A phenylalanine flanked by glycines sits on a loop near the C-terminus of the target, an acetyltransferase from Nitrincola lacisaponensis annotated as related to the histone acetyltransferase HPA2. The binder is a 63-residue miniprotein. Every structure and binding outcome here is a prediction, with no affinity measurement behind it.

Target sequence: MADGRMVNRITLCPMQPDDLPGVLGLQVAEAQLGYVAPIADILEQFPASAHRHLVKRDNRVIGFFMIDMEYSRVHPFAPRDDLGFRMFMIDQSVQGQGCGSAALKLLPAYLLSCYPDRKQVWLTVNCRNLAAYQCYLRNGFQDTGAQYLDGGFGPQHIMVMPFTSGGIDVR

Starting binder sequence: LRIWFAFPEDQYEFLSFMVHRLHGPEAFAEWQRRMKELRARADGMTSEEIQERMNEIFEEVTA

Predicted starting complex, target first:
Amino acid sequence: MADGRMVNRITLCPMQPDDLPGVLGLQVAEAQLGYVAPIADILEQFPASAHRHLVKRDNRVIGFFMIDMEYSRVHPFAPRDDLGFRMFMIDQSVQGQGCGSAALKLLPAYLLSCYPDRKQVWLTVNCRNLAAYQCYLRNGFQDTGAQYLDGGFGPQHIMVMPFTSGGIDVR
Amino acid sequence: LRIWFAFPEDQYEFLSFMVHRLHGPEAFAEWQRRMKELRARADGMTSEEIQERMNEIFEEVTA
């Protein structure tokens, strides 16, 4: 199997209604098949301001994330007009193949195309999850040096990624 | 066990939505009490252990 070549075919796209079966397949193990309908209902009822997006490889859904247009409502460290990057996951069966990093590398250009009137995207990552933190650092997110303490499972790094070229002129 | 999210915090938020929306305020209050207990013990646990325990509690509260 030529796995290394397939990472270069990662794309990002908005979720469409027809994508729901593929998204549900990302979270379902055989023992958990009974949860499919309730999960679909919850995904339908998330606020419309939390836009759903997909990670695809060769037109197959392999991951999911949300872009929260109202991130500052619950995360006061973020400016009102900035985006939140939430609910990011890559299907367990393809983890360890660089797909998450490939998706994150595409994210700035993708967000600029989807949200041309926005400048930055924010996330928090639990400090105990060193691997995810380092993955975000390597792939365009900046550590603000501040921590978010209200998540309930200990401190989280607050990270930000600018995605407009005009906002990063630091010469 | 399929892990939907990279973090206990995202899993907590998603499962909390499920409990609140599908099982009502009594189940949600019990879920919150059990999550408070889990958070009190989380310092000695890995992320995977926290997520596994969270799934167990979800099944118990929604049974």

Each step makes substitutions in the template, meaning the best design so far, and is compared with it. The first template is the starting binder, which cannot be placed on the target with confidence.

Step 1 is Asp10Met, in the binder's first helix, and predicted binding is reduced. A short acidic side chain gives way to a flexible hydrophobic one. Neither design docks reliably, so no contact accounts for the decline, and Asp10 stays.

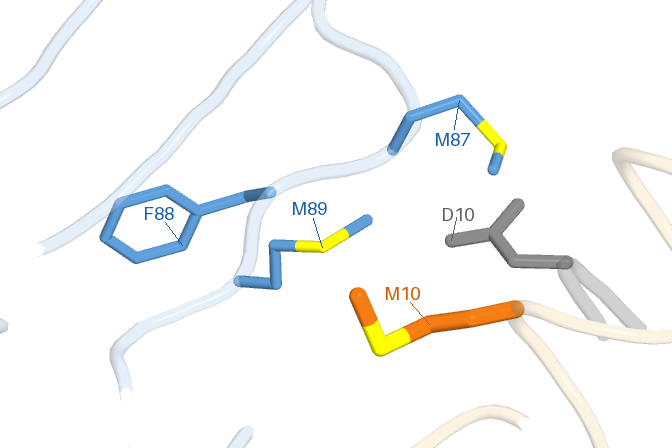
Asp10Met near target Met87, Phe88 and Met89, with the old side chain in gray, the new one in orange and target residues in blue. These views use one predicted model apiece and draw its polar contacts as dashes; a bond that most other predictions lack is treated as absent in the text.

Step 2, Asp10Leu + Glu13Lys, is computed to be unfavorable. The pair removes two negative charges from one face of the first helix and adds a positive one. The binding mode remains unresolved, and the two effects cannot be separated.

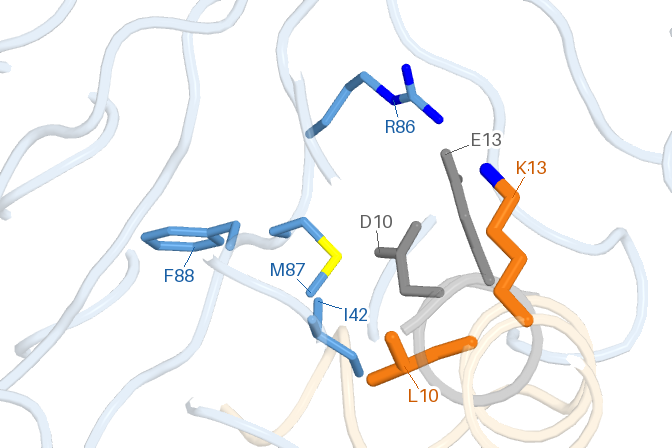
Asp10Leu + Glu13Lys with target Ile42, Arg86, Met87 and Phe88.

In step 3, Phe5Leu + Leu22Phe leaves predicted binding essentially unchanged. The binder loses an aromatic ring near its N-terminus and gains one in the first helix. There is still no dependable pose to interpret, and neither substitution is kept.

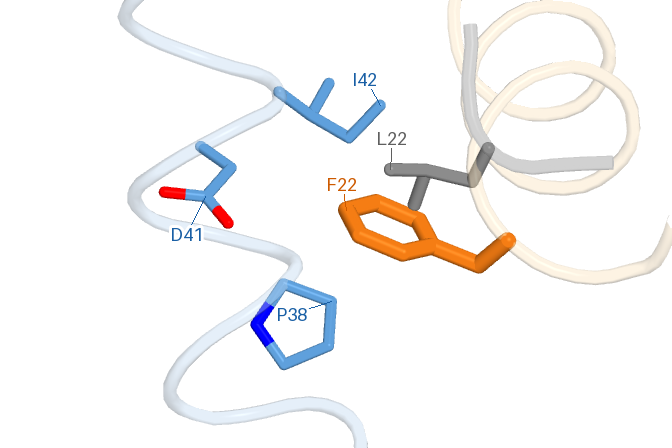
Leu22Phe beside target Pro38, Asp41 and Ile42.

Step 4 tries Trp4Arg + Phe7Ser, and the predicted effect is neutral. Two aromatic side chains become polar. Arg4, on the binder's short strand, lies against target Gln95, while Ser7 in the following loop finds no consistent partner. The starting design remains the template.

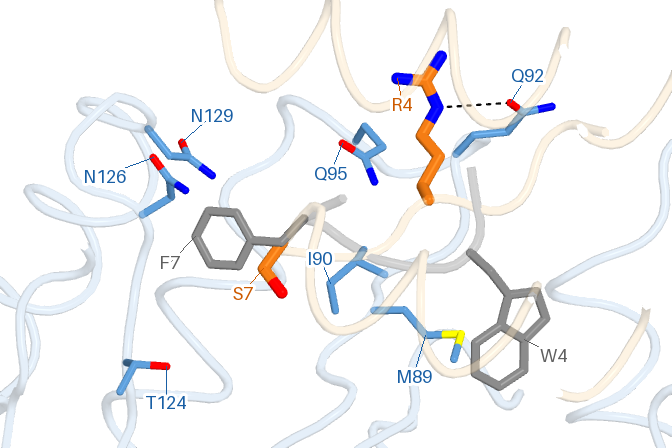
Trp4Arg + Phe7Ser with target Met89, Ile90, Gln92, Gln95, Thr124, Asn126 and Asn129.

With Met18Ala in step 5, predicted binding is improved. The design now docks with confidence, and Ala18 in the first helix rests on Ile42 of a target helix. A methyl group suits close contact between helices and favors helix formation, though without an earlier pose the handicap of methionine is unclear. Ala18 enters the template.

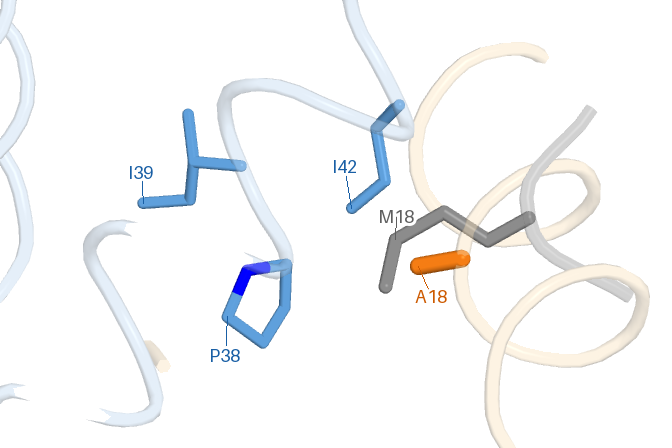
Met18Ala facing target Pro38, Ile39 and Ile42.

Step 6, Pro8Glu at the start of the first helix, is computed to be favorable and is carried forward. Proline only grazes target Phe153, whereas glutamate lies against both Phe153 and Asn126. Binder Glu9 trades its hydrogen bond to target Asn126 for bonds to the backbone of Gly152 and Phe153, and binder Leu1 leaves target Tyr35. The longer side chain and a freed backbone NH may help the helix settle against these target loops.

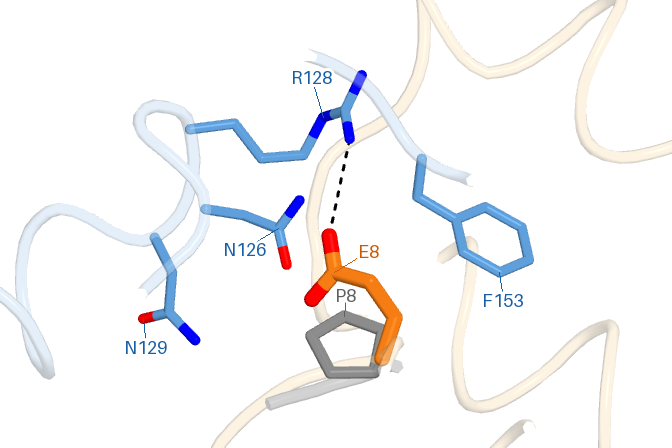
Pro8Glu among target Asn126, Arg128, Asn129 and Phe153.

Step 7 is Glu59Val, in the third helix, with no clear change in predicted binding. Glutamate has no lasting target contact, and valine merely brushes target Gln32, as expected for a peripheral position. Elsewhere, binder Leu1 and Arg2 reach target Asp91 and Gln92, while binder Phe7 loses target Thr124. Glu59 stays.

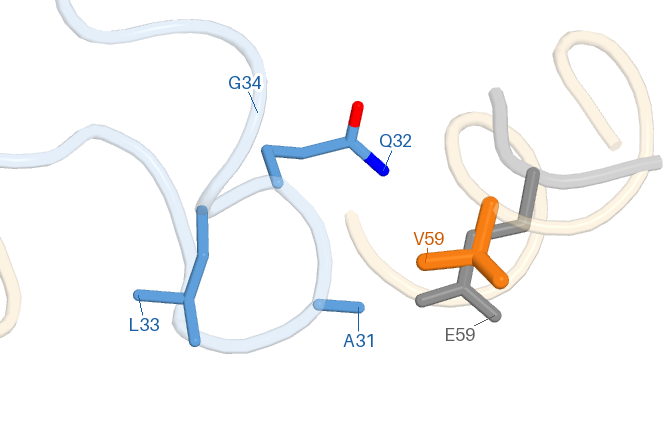
Glu59Val near target Ala31, Gln32, Leu33 and Gly34.

For step 8, Phe7Pro + Arg39Gln, the predicted effect is positive, and both join the template. Phe7 contacts target Thr124, Val125 and Tyr136; the compact proline keeps Thr124 and adds Gln156. In the second helix, Gln39 lies on target Gly152 and Phe153 just as arginine does.

The pose also shifts. Binder Phe5 moves from target Met87 and Met89 to Ala132 and Cys135, Leu1 meets target Leu26, and Ala6 gives up a backbone hydrogen bond to target Asn129. Proline may stiffen the turn into the first helix and leave room for Phe5, but neither substitution is tested alone.

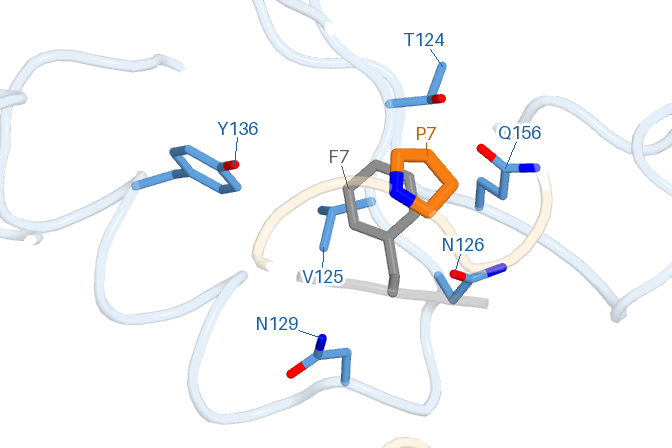
Phe7Pro with target Thr124, Val125, Asn126, Asn129, Tyr136 and Gln156.

Step 9 introduces Phe14Tyr + Ser47Glu. Predicted binding is sharply reduced, and the complex no longer has a reliable arrangement. In the template, Phe14 nestles among target Gln27, Ile39, Ile42 and Phe46, a largely hydrophobic patch where a hydroxyl could be costly to bury. Ser47, in the third helix, sits against target Arg128 and Asn129, where glutamate may be too large despite its complementary charge. Either could be responsible.

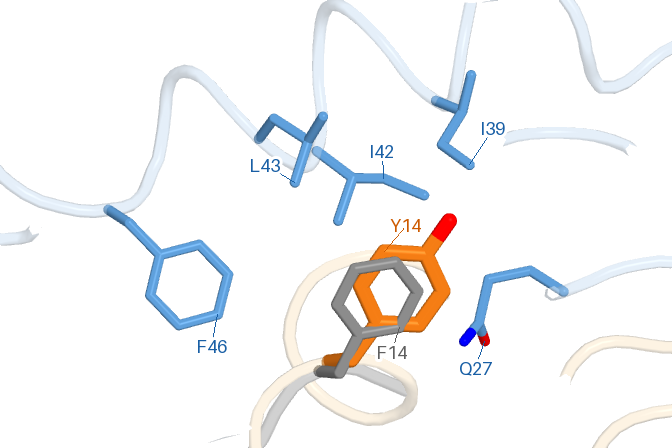
Phe14Tyr, laid onto the template's pose, with target Gln27, Ile39, Ile42, Leu43 and Phe46.

Step 10, Arg21Trp + Gln39Ser, has a negative predicted effect. Arg21 in the first helix contacts target Asp41 and Gln45 and forms a salt bridge with the aspartate; tryptophan retains only Gln45. Ser39 stays on target Phe153 and hydrogen bonds to the Gly152 backbone, while binder Phe14 loses target Gln27. A bulky neutral ring may suit this polar spot poorly, though the serine could share the cost.

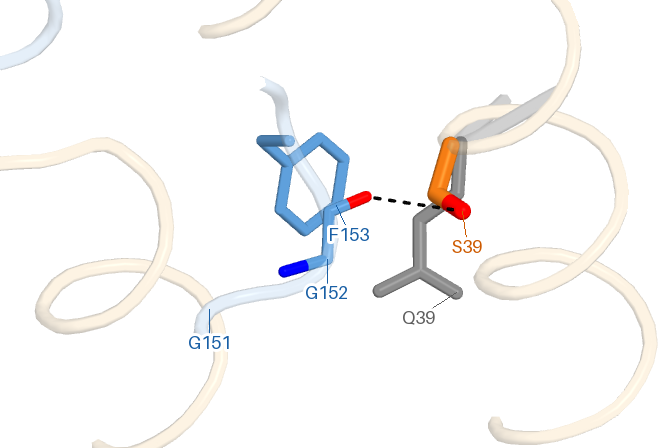
Gln39Ser beside target Gly151, Gly152 and Phe153.

Leu1Val + Asp10Leu, step 11, is computed to be strongly unfavorable, and the docking becomes uncertain. In the template, Leu1 touches target Leu26 and Gln27. Asp10 forms a salt bridge with target Arg86 and both touches Met87 and hydrogen bonds to its backbone. Leucine can supply neither polar interaction. Together with steps 1 and 2, this points to the loss of aspartate, although valine may contribute.

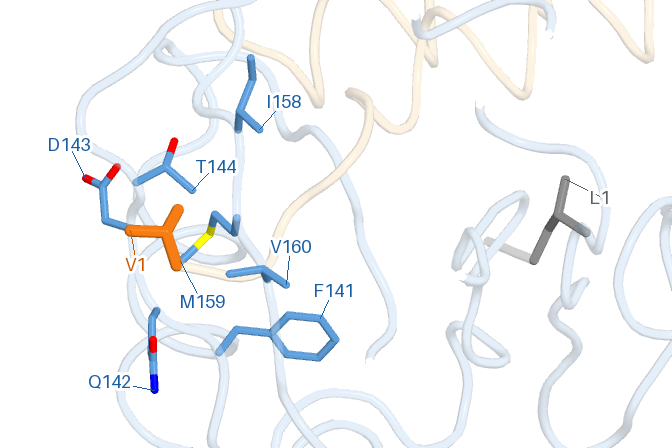
Leu1Val, laid onto the template's pose, with target Phe141, Gln142, Asp143, Thr144, Ile158, Met159 and Val160.

After Phe5Leu + Ala18Glu in step 12, predicted binding is about the same, and the template stands. Leu5 preserves the backbone hydrogen bonds to target Phe88 and Tyr136 and the packing on Phe88 and Ile90, but no longer packs against Ala132, Cys135 or Tyr136. Glu18 rests on target Ile42 as alanine does, so small size alone seems not to explain step 5. Binder Glu9 loses hydrogen bonds to target Asn126 and Phe153, perhaps offset by new packing from binder Leu1, Arg2 and Phe14.

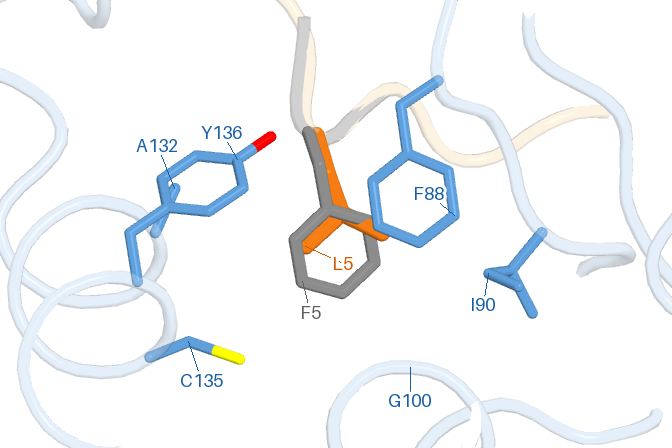
Phe5Leu with target Phe88, Ile90, Gly100, Ala132, Cys135 and Tyr136.

Step 13 shortens a strand residue with Ile3Val, and the predicted effect is negligible. Valine keeps the backbone pairing with target Ile90 and the contact with Gln95, and adds Gln92. Both side chains are beta-branched and suit a strand, which probably makes them interchangeable here. Ile3 stays.

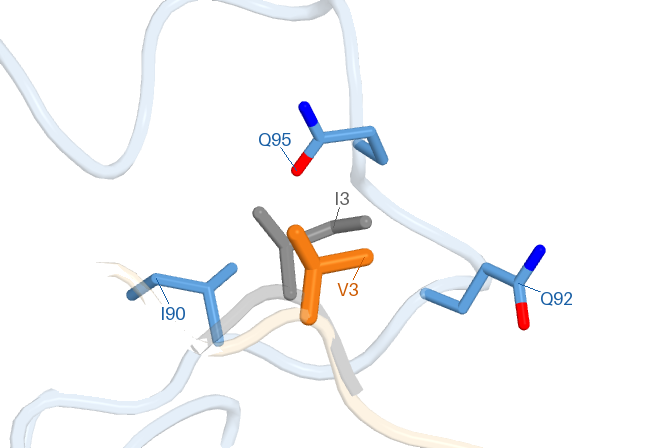
Ile3Val next to target Ile90, Gln92 and Gln95.

Step 14 is Glu9Asp + Tyr12Glu, both in the first helix; predicted binding is improved, and the pair is adopted. Glu9 hydrogen bonds to target Asn126, Gln156 and the Phe153 backbone, and lies on Gly151 and Phe153. The shorter aspartate keeps Gly151 and Gln156 and bonds to the Gly152 backbone instead. Glu12 touches target Phe153, as tyrosine does. Binder Arg2 gains target Met89, while Leu1 loses target Leu26. Aspartate may fit the glycine-rich loop more snugly, but the contacts do not clearly explain the gain or assign it to either substitution.

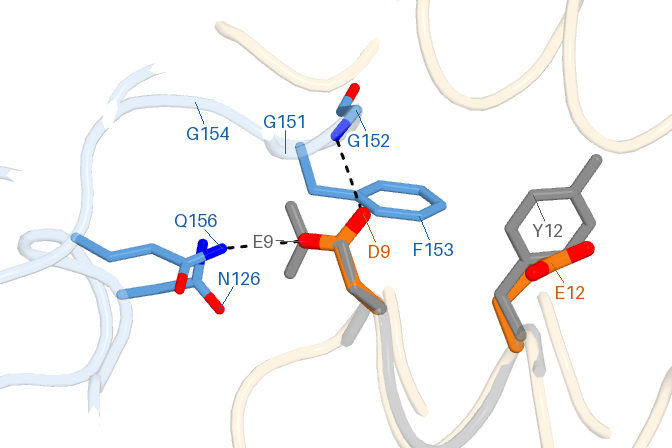
Glu9Asp + Tyr12Glu with target Asn126, Gly151, Gly152, Phe153, Gly154 and Gln156.

Arg21Lys in step 15 leaves predicted binding effectively unchanged and is not kept. Lysine still touches target Asp41, but without the salt bridge, and binder Glu8 loses its own salt bridge to target Arg128. Neither ion pair appears essential, so the broken bridge alone is unlikely to explain step 10.

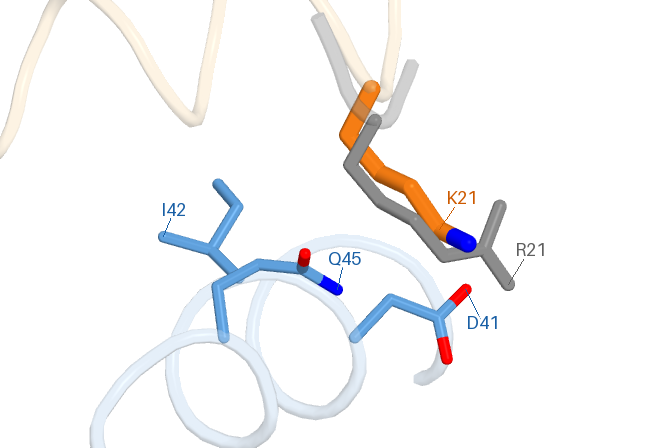
Arg21Lys facing target Asp41, Ile42 and Gln45.

Step 16, Trp4Asp, is computed to be unfavorable. Tryptophan covers Met87 and Met89 on a target strand. Aspartate leaves both, hydrogen bonding to target Gln95 and, through backbone, to Asn129. Binder Leu1 and Ile3 lose their backbone pairing with target Gln92 and Ile90, and Arg2 loses target Met89. A short acid that forms strands poorly probably unsettles this segment. The longer arginine is tolerated in step 4, though alongside another substitution and against a template with no reliable pose.

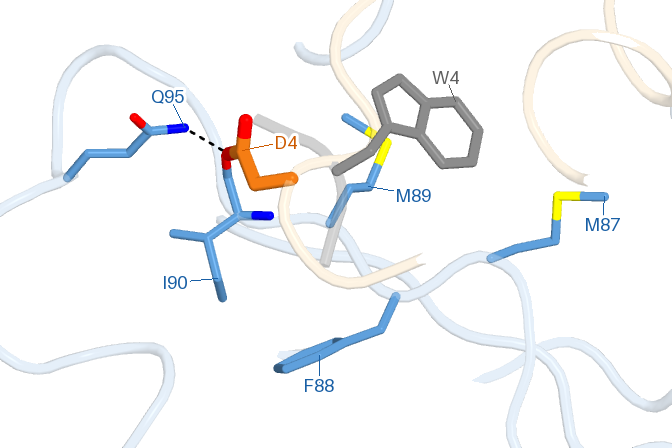
Trp4Asp with target Met87, Phe88, Met89, Ile90 and Gln95.

In step 17, Gln51Lys in the third helix reduces predicted binding. Both side chains only skim target Asn129. The salt bridge from binder Glu8 to target Arg128 disappears, but it does so without penalty in step 15. Added positive charge near Arg128 could be unwelcome; the contacts leave the cause open.

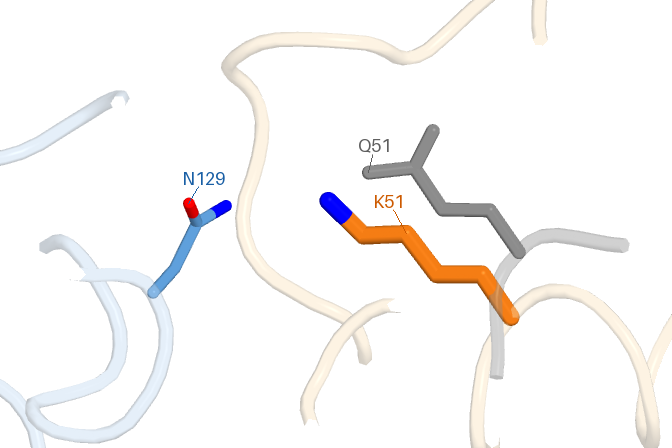
Gln51Lys near target Asn129.

Step 18 places Met35Ile in the second helix, and the predicted effect is neutral. Methionine makes no persistent target contact, and isoleucine just reaches target Phe153, apparently too lightly to matter. Binder Leu1 loses its backbone bond to target Gln92, and Arg2 slips off target Met89. The template keeps Met35.

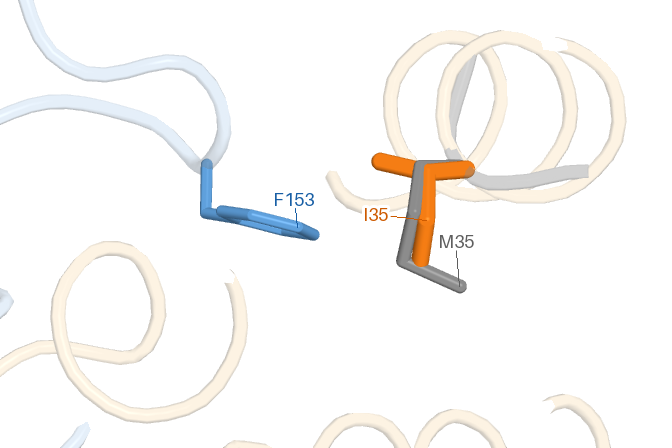
Met35Ile near target Phe153.

With Phe14Leu in step 19, predicted binding holds steady, and the template is retained. Leucine contacts target Ile42 and Phe46 just as phenylalanine does, suggesting that this patch needs a hydrophobic side chain but not necessarily a ring. Binder Phe5 gains packing on target Tyr136, while Glu8 again loses its salt bridge to target Arg128.

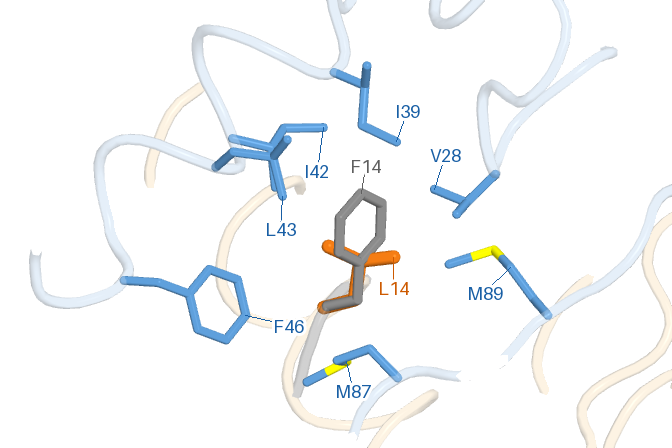
Phe14Leu among target Val28, Ile39, Ile42, Leu43, Phe46, Met87 and Met89.

The best design overall comes from step 14 and carries Phe7Pro + Pro8Glu + Glu9Asp + Tyr12Glu + Met18Ala + Arg39Gln. Its predicted binding is greatly improved over the start, and its interface is modelled with confidence.

Final binder sequence: LRIWFAPEDDQEEFLSFAVHRLHGPEAFAEWQRRMKELQARADGMTSEEIQERMNEIFEEVTA

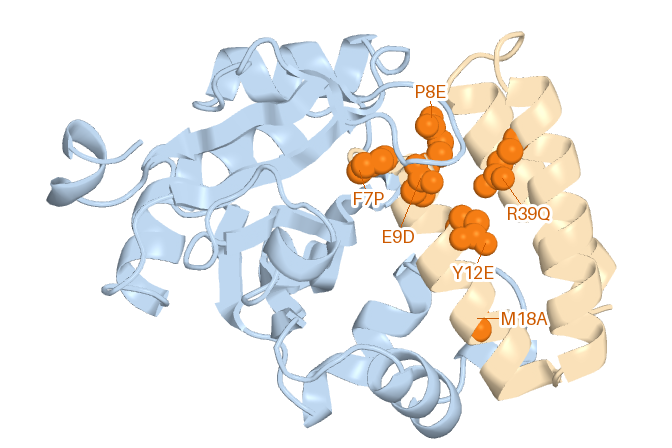
The whole final complex, with the target in pale blue, the binder in pale orange and side chains that differ from the start as orange spheres.

Against this target, the predictions favor an N-terminal strand whose backbone pairs with target Phe88, Ile90 and Gln92. It is well served by a beta-branched residue at binder position 3, tryptophan at 4 over target Met87 and Met89, and phenylalanine or leucine at 5 against target Phe88 and Ile90.

After Pro7, the first helix is best opened with acidic residues: Glu8 toward target Asn126 and Arg128, Asp9 toward the Gly152 backbone and Gln156, and Asp10 and Glu13 toward Arg86. Further along, the predictions favor phenylalanine or leucine at binder position 14 against target Ile42 and Phe46, alanine over methionine at 18, and arginine or lysine at 21 beside target Asp41. Target Phe153 is enclosed by binder Glu8, Glu12, Leu38, Gln39, Ile50 and Met54, drawn from all three helices.

The computed results argue against a hydrophobic residue at binder position 10, aspartate at 4 and lysine at 51. They also disfavor Phe14Tyr + Ser47Glu, strongly, and Arg21Trp + Gln39Ser, although within each pair the responsible substitution remains unknown.